# Mutating a minibinder against a Bacteriovorax PF13689 domain

The starting design is a 66-residue minibinder that rests its second and third helices, and the loop between them, against a PF13689 domain protein from Bacteriovorax sp. Seq25_V. All structures and changes in binding here are computed predictions, unconfirmed by measurement.

Target: MIRAQSISTLDVEAALIFRIAPFVDQNIYDDTKFCILGSPRYEIYDVLKSNVENKMLGSKKVSVSKVSNSTIKNSKCSILILPNKVAVDSLQKILSETQGLIIISLNNENHVLSHFVLKRVENKIKFDANIKKIKDDDVKISSKLLRLADRTY

Starting design: MSKEFKKLKELIKELRKRGGKVTEEEKREFRRLFKYVFFNNDEFDEEIIKFAQSEIFKIIKKLLKQ

The predicted pose of the binder on its target:
Amino acid sequence: MIRAQSISTLDVEAALIFRIAPFVDQNIYDDTKFCILGSPRYEIYDVLKSNVENKMLGSKKVSVSKVSNSTIKNSKCSILILPNKVAVDSLQKILSETQGLIIISLNNENHVLSHFVLKRVENKIKFDANIKKIKDDDVKISSKLLRLADRTY
Amino acid sequence: MSKEFKKLKELIKELRKRGGKVTEEEKREFRRLFKYVFFNNDEFDEEIIKFAQSEIFKIIKKLLKQ
């Protein structure tokens, strides 16, 4: 695959996801695995993988994988990225069987499933934090990161 | 703060002040610094997250228009 020479807005999204990760990773595993659930479009997968695969984030090695509803449970994901609108009810059932999985969405329609949602506001990219979901899932999120959220709900 | 993060901030400041088109050399340097700061930097600095949410998106949109 040939990557464009220029930096795109997807690179800013990937950058934000990558830099947020150490503040949200629940440290269940010795590595940090980003899993993308984005059929039929995996544009963020290509951008993220090309920039971070096999790099270190703190003391943890980083990997990026594609997943499906059927593979999430066995994929040992640290962070699940939802770039597109998903079938909320069916995915929620699958996610109820996971522990410590942090969910970052690039589509606000998934907000009820997500701990964080990235959004484009005017000429900026920002993220919101779902405090309700964070508390309900009993995940530990850095207060430093929460202070950087555009909105909390 | 790393030397590269400081250079990236300085480059963005200069590009925002100066009108006109961004040169190909400036685009290459921006790309190099962007990739280093966000993907090759070992620092866990909340300031990088804050920076990603503000000025850098504007510059990238400017570069895409060219």
């Amino acid at each position: 695959m040939i990557r464009a020479q220029s930096i795109s807005t997807l690179d800013v999204e990937a950058a934000l996801i990558f830099r947020i990760a150490p503040f949200v990773d629940q440290n269940i595993y010795d590595d940090t695995k980003f899993c993308i659930l984005g059929s039929p479009r995996y544009e963020i997968y290509d951008v993220l993988k090309s920039n971070v695969e096999n790099k270190m984030l703190g003391s943890k090695k980083v990997s990026v994988s594609k997943v499906s509803n059927s593979t999430i449970k066995n994929s040992k994901c640290s962070i699940l990225i939802l770039p597109n609108k998903v079938a909320v009810d069916s995915l929620q059932k699958i996610l109820s069987e996971t522990q410590g999985l942090i969910i970052i969405s690039l589509n606000n329609e998934n907000h009820v499933l997500s701990h964080f949602v990235l959004k484009r506001v005017e000429n900026k990219i920002k993220f919101d934090a779902n405090i309700k979901k964070i508390k309900d899932d009993d995940v530990k999120i850095s207060s430093k990161l929460l202070r950087l959220a555009d909105r909390t709900y | 703060m790393s030397k590269e993060f400081k250079k990236l901030k300085e480059l963005i400041k200069e590009l925002r002040k100066r009108g006109g088109k961004v040169t190909e050399e400036e685009k290459r340097e921006f790309r190099r610094l962007f990739k280093y700061v966000f993907f090759n930097n070992d620092e866990f600095d909340e300031e990088i997250i804050k920076f990603a949410q503000s000025e850098i998106f504007k510059i990238i949109k400017k570069l895409l228009k060219q």

The binder's helices flank the target helix running from Thr9 to Phe23. From helix 2, binder Phe34 covers target Ile7, Asp11 and Val12, while binder Phe39 sits among target Ala14, Ala15, Phe18, Asn51 and Val52. The loop's backbone hydrogen-bonds to target Arg19, and helix 3 runs from target Leu148 to the strand around Ile125.

Each candidate is built on the working design, the best so far. Mutations are always in the binder, and target residues are labelled as such.

## Ala52→Leu/Ile60→Val

Compared with the starting design, this pair produces tighter predicted binding. Ala52 only grazes the target, whereas leucine settles against target Ala15 and Leu16. Val60 keeps isoleucine's contacts with target Ile7, Ser8, Thr9 and Val12. Better filling of a nonpolar gap is a plausible reason, though neither mutation is tested alone. Both enter the working design.

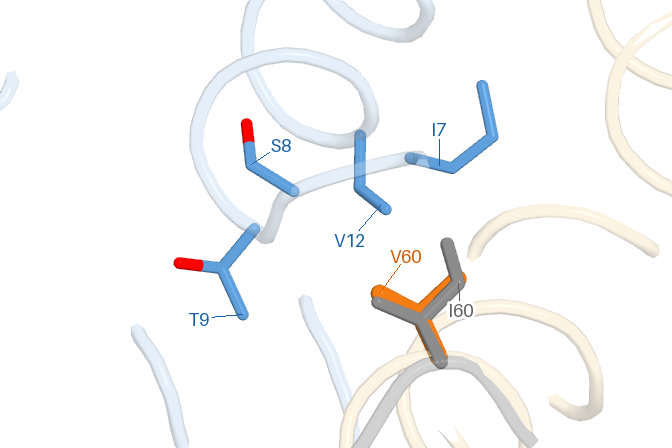
Ile60→Val beside target Ile7, Ser8, Thr9 and Val12, with the old side chain gray, the new one orange and target residues blue. Only one of the repeated predictions is pictured each time, with dashes for its possible hydrogen bonds; the text goes by what most predictions agree on, which may be fewer bonds.

## Phe38→Tyr/Phe44→Val/Leu64→Glu

These mutations make the design a better predicted binder. Tyr38 stays on target Ala15. The smaller Val44 gives up target Leu57 and Gly58 and rests on Pro22 and Phe23, while binder Asp42 gains a backbone hydrogen bond to target Gly58. Glu64 hydrogen-bonds to the backbone of target Thr9, which leucine's side chain cannot do. The loop may simply seat better, but the credit cannot be divided. All three carry forward.

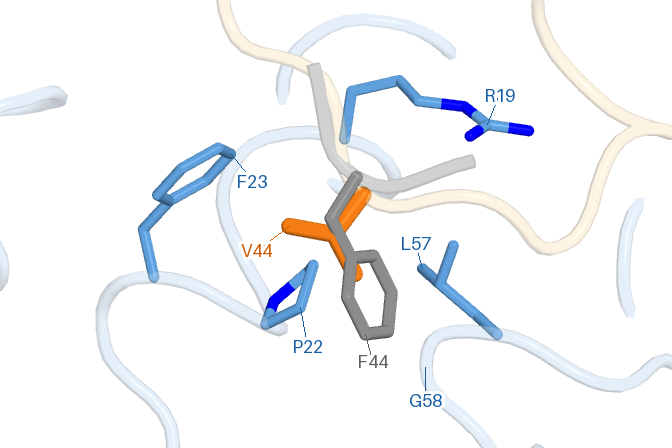
Phe44→Val with target Arg19, Pro22, Phe23, Leu57 and Gly58.

## Asn41→Ser/Asp42→Lys/Glu46→Leu

This variant does essentially nothing to predicted binding. Positions 41 and 42 hydrogen-bond to target Arg19 and Gly58 through their backbones, which may be why new side chains pass unnoticed. Leu46 adds target Leu145 to glutamate's contacts with Phe23 and Lys144. The working design stays as it is.

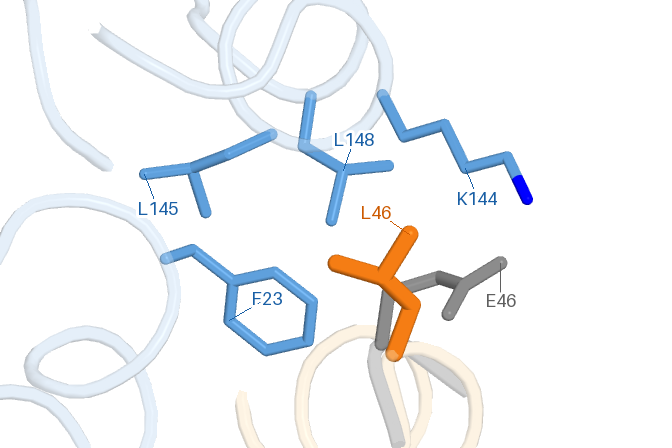
Glu46→Leu among target Phe23, Lys144, Leu145 and Leu148.

## Arg28→Ala/Glu46→Leu/Lys58→Leu

This trio produces equivalent predicted binding and is set aside. Position 28 has no lasting contact with either side chain, and Leu58 leans on target Asn123 as lysine does. Leu46 again reaches target Leu145 without evident benefit.

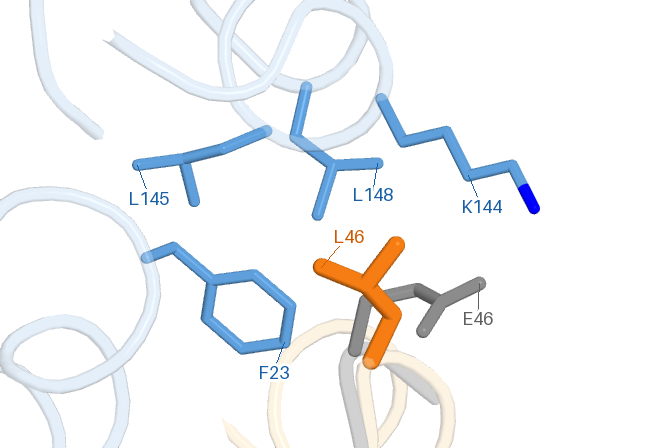
Glu46→Leu with target Phe23, Lys144, Leu145 and Leu148.

## Asp42→Lys/Asp45→Ser/Glu46→Leu

These mutations leave an equivalent predicted binder, so none is kept. Lys42 preserves the contacts with target Met56 and Gly58, Ser45 skims target Phe23 as aspartate does, and Leu46 sits as before. The three acidic side chains appear dispensable.

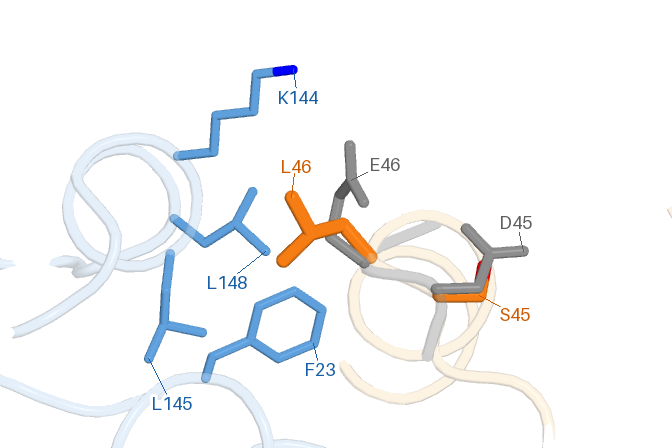
Glu46→Leu and Asp45→Ser near target Phe23, Lys144, Leu145 and Leu148.

## Phe39→Leu/Val44→Thr/Asp45→Glu

This variant sharply reduces predicted binding and is dropped. Leu39 leaves the pocket that phenylalanine fills around target Phe18, instead making a backbone hydrogen bond to target Arg19. Thr44 loses hold of target Pro22 and Phe23, and binder Asn40 no longer bonds to target Lys55. Glu45 gains a salt bridge to target Arg19, evidently not enough. Losing the aromatic ring is a likely cause, although the whole loop rearranges.

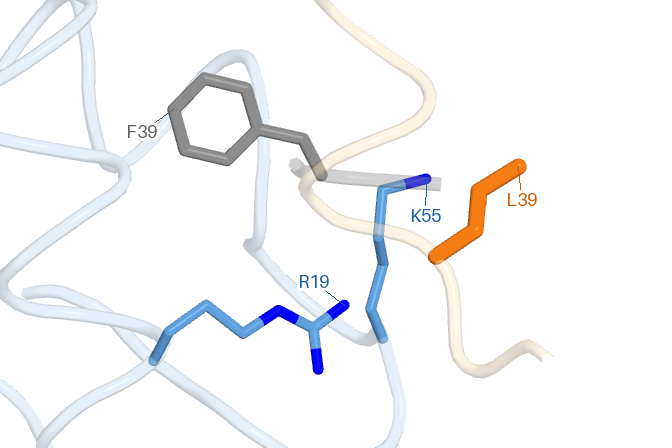
Phe39→Leu near target Arg19 and Lys55, with the old binder laid onto the new pose.

## Glu46→Leu/Gln53→Met

The pair produces about the same predicted binding and is not adopted. In the working design, Gln53 lies against target Ile125 and shares a backbone hydrogen bond with it. Methionine keeps both and extends to nonpolar target Leu16 and Phe127, while Leu46 again adds target Leu145. The contacts do not explain why this brings no gain.

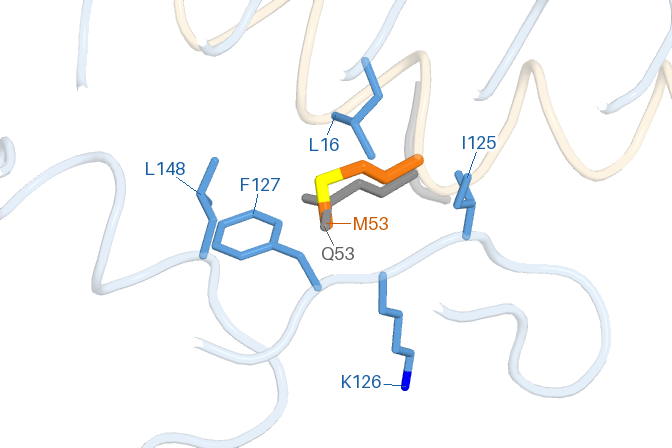
Gln53→Met with target Leu16, Ile125, Lys126, Phe127 and Leu148.

## Ile48→Leu/Ile49→Val/Ile56→Lys

These mutations make the design a poorer predicted binder and are discarded. Leu48 stays on target Arg19, while Val49 trades target Phe23 for Ile20 and Leu145. Ile56 brushes target Val12, but lysine finds no stable partner, and binder Gln53 parts from target Ile125. A charge beside this nonpolar surface may unsettle helix 3, though the trimmed side chain at 49 could also contribute.

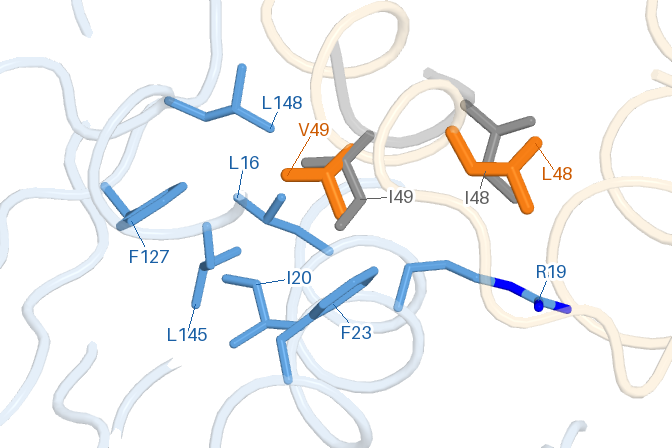
Ile49→Val and Ile48→Leu near target Leu16, Arg19, Ile20, Phe23 and Leu148.

## Arg31→Ile/Val44→Thr/Gln53→Leu

This variant has essentially no effect on predicted binding and is not kept. Ile31 loses arginine's hydrogen bond to the backbone of target Gln5 but still lies along that loop. Leu53 contacts target Leu16, Ile125 and Phe127. Thr44 holds on to target Pro22 here, suggesting that threonine alone does not explain the earlier steep loss.

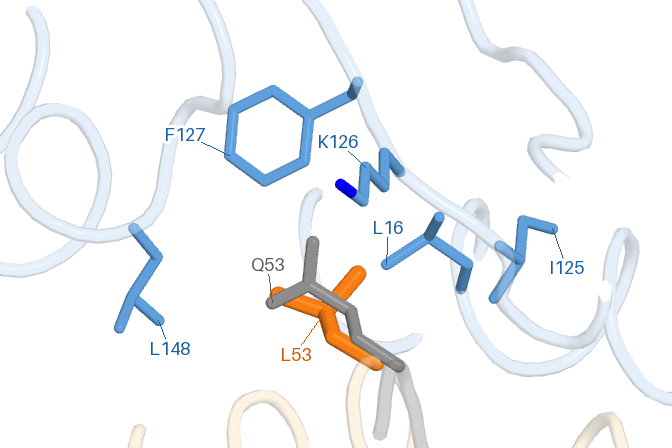
Gln53→Leu with target Leu16, Ile125, Lys126, Phe127 and Leu148.

## Asn40→Asp/Asp42→Lys

The pair produces equivalent predicted binding, leaving the working design unchanged. Asp40 turns a hydrogen bond with target Lys55 into a salt bridge, and Lys42 keeps its contacts with target Met56 and Gly58. Charged groups pay to shed water, which may offset the new attraction.

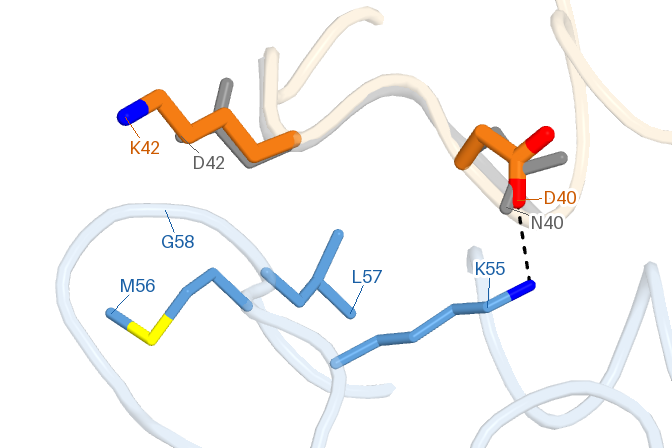
Asp42→Lys and Asn40→Asp beside target Lys55, Met56, Leu57 and Gly58.

## Asp42→Lys/Gln53→Met

These mutations give an equally good predicted binder and are set aside. Met53 spreads across target Leu16, Ile125, Phe127 and Leu148, while Lys42 slips away from target Met56 and loses the bond to Gly58. The effects might cancel, but both mutations also appear in other neutral candidates.

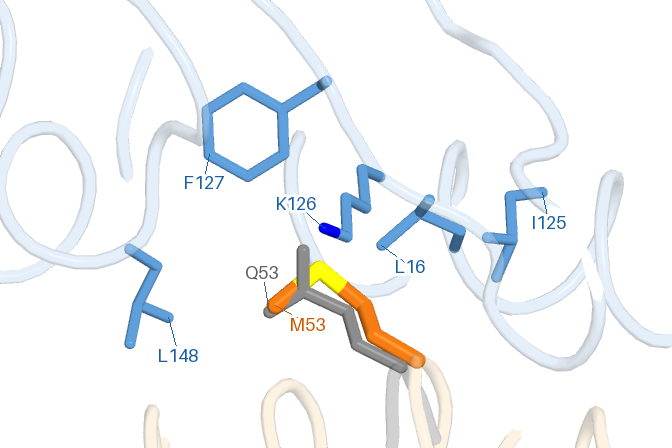
Gln53→Met among target Leu16, Ile125, Lys126, Phe127 and Leu148.

## Lys50→Gly/Leu52→Ala/Lys58→Arg

This variant barely changes predicted binding and is not adopted. Gly50 and Arg58 largely let go of target Leu148 and Asn123, respectively. Ala52 retains target Leu16 but loses Val12 and Ala15. That this reversal is tolerated cautions against crediting the first candidate's gain to Leu52 alone.

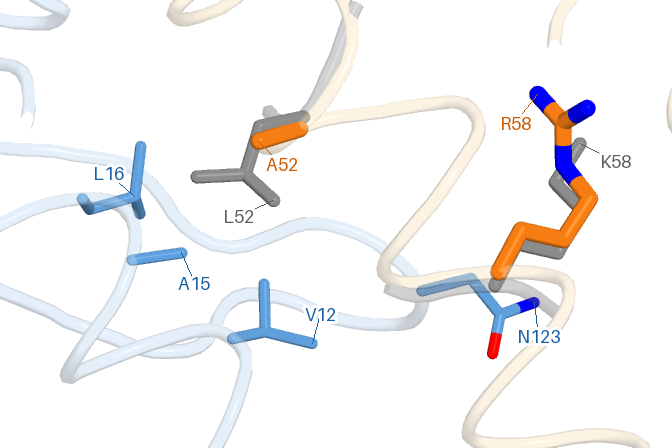
Leu52→Ala and Lys58→Arg with target Val12, Ala15, Leu16 and Asn123.

## Glu46→Ile/Ile56→Trp

The pair produces looser predicted binding and is dropped. Ile46 adds target Leu145 and Leu148. Trp56 makes a backbone hydrogen bond to target Asn123, but binder Gln53 again separates from target Ile125. Since leucine is tolerated at 46, the bulky tryptophan is the likelier cause, perhaps by displacing helix 3.

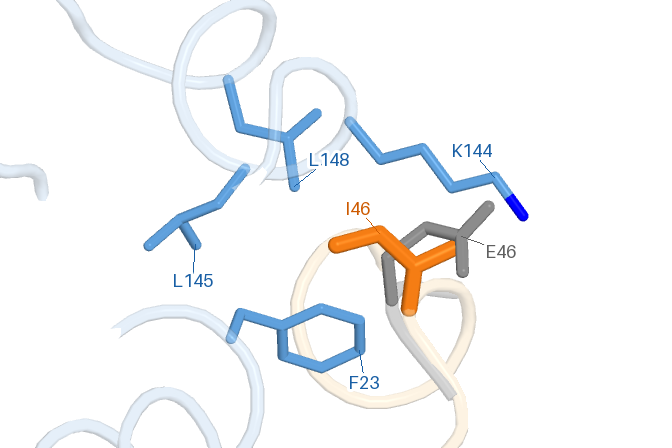
Glu46→Ile among target Phe23, Lys144, Leu145 and Leu148.

## Arg28→Lys/Phe57→Ile

These mutations yield an equivalent predicted binder and are not kept. Position 28 remains clear of the target. Ile57 gives up target Thr9 and Arg120 but keeps Val12 and the stretch from Asn123 to Ile125. Binder Glu64 also loses its bond to target Thr9, so neither that bond nor the ring looks essential.

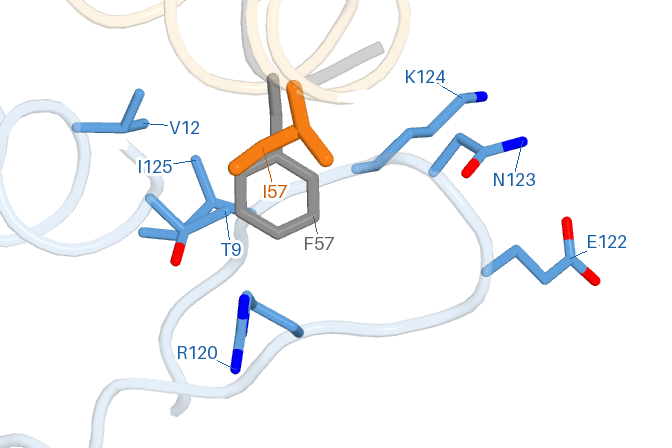
Phe57→Ile with target Thr9, Val12, Arg120, Asn123, Lys124 and Ile125.

## Arg28→Leu/Ile48→Val/Leu52→Tyr

This variant greatly reduces predicted binding and is discarded. Leu28 stays off the target, and the shorter Val48 hardly reaches target Arg19. Tyr52 keeps leucine's contacts, hydrogen-bonds to the backbone of target Val12 and touches target Ile125, which binder Gln53 loses. A space that accepts alanine or leucine may be too tight for tyrosine, though Val48 could share the blame.

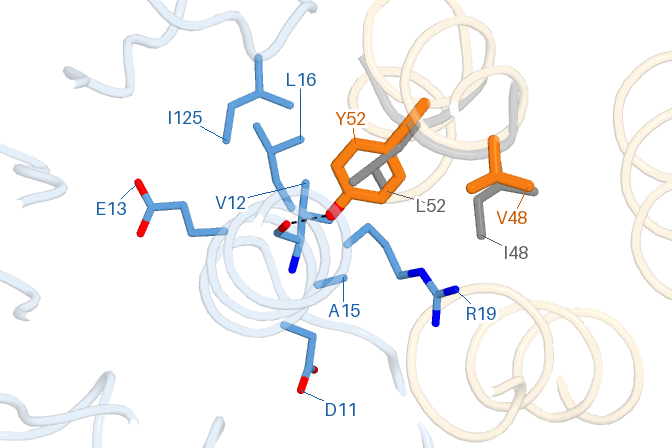
Leu52→Tyr and Ile48→Val near target Val12, Ala15, Leu16, Arg19 and Ile125.

## Gln53→Met/Phe57→Gly

The pair produces roughly equal predicted binding and is set aside. Glycine surrenders nearly all of phenylalanine's broad contact, only grazing target Asn123. Met53 covers target Leu16, Ile125, Phe127 and Leu148 and may compensate, but the contacts do not establish why so large a deletion is tolerated.

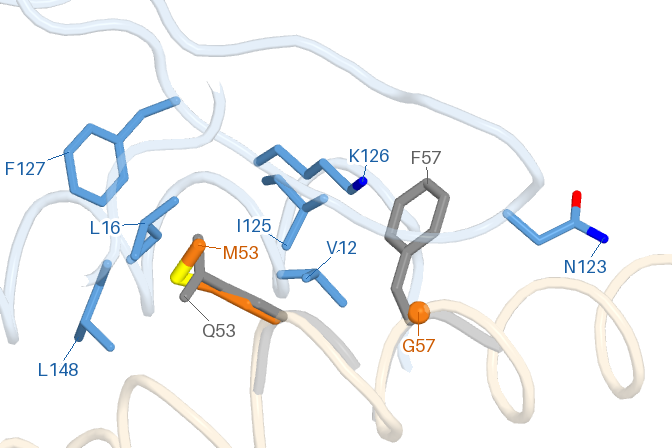
Gln53→Met and Phe57→Gly with target Val12, Leu16, Asn123, Ile125, Phe127 and Leu148.

## Phe34→Leu/Phe39→Tyr/Glu43→Gln

These mutations make the design a far poorer predicted binder and are dropped. Leu34 loses the ring's hold on target Ile7, Asp11 and Val12. Tyr39 stays in its pocket but loses target Ala14. Gln43 keeps its backbone bond to target Arg19, while binder Asn40 and Asn41 lose their bonds to target Lys55 and Arg19. Either phenylalanine change could be responsible, by weakening helix 2's packing and shifting the loop.

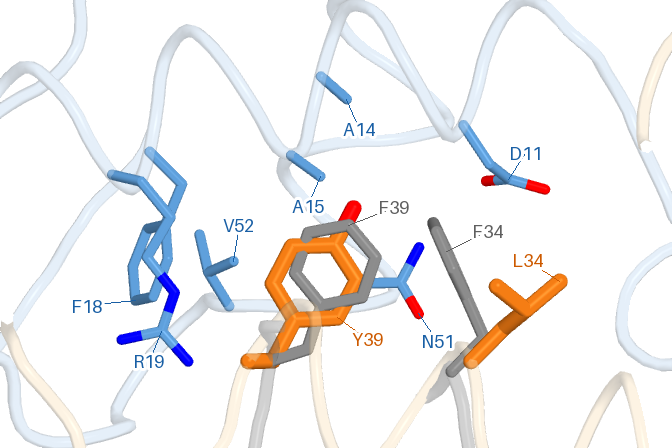
Phe39→Tyr and Phe34→Leu with target Asp11, Ala14, Ala15, Phe18, Arg19, Asn51 and Val52.

## The final design

The best design is the second candidate, which carries Phe38→Tyr/Phe44→Val/Ala52→Leu/Ile60→Val/Leu64→Glu. It is predicted to bind better than the start, and its interface is modelled with confidence.

Final design: MSKEFKKLKELIKELRKRGGKVTEEEKREFRRLFKYVYFNNDEVDEEIIKFLQSEIFKIVKKLEKQ

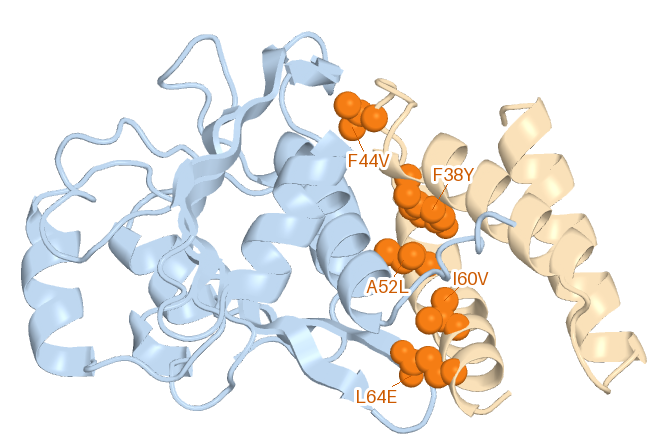
The final complex, with the target pale blue, the binder pale orange and side chains that differ from the start as orange spheres.

## What this target wants

The predictions favor phenylalanine at binder positions 34 and 39, over target Ile7 and Val12 and in the pocket beside target Phe18. Every candidate that replaces Phe39 fares far worse, although always with other mutations present. They also favor a loop whose backbone bonds to target Arg19, with a compact residue such as Val44 on target Pro22.

Along helix 3, the predictions favor keeping isoleucine at 48, 49 and 56, leucine or alanine at 52, and a residue at 53 that stays against target Ile125, whether glutamine, methionine or leucine. Val60 and Glu64 belong to improving combinations but are never isolated. Binder positions 28, 42, 46, 57 and 58 look permissive.

The changes to avoid, on these predictions, are replacing Phe34 or Phe39, tyrosine at 52, and lysine or tryptophan at 56. Extra nonpolar contact at 46 or 53, or a salt bridge from 40, brings no evident gain.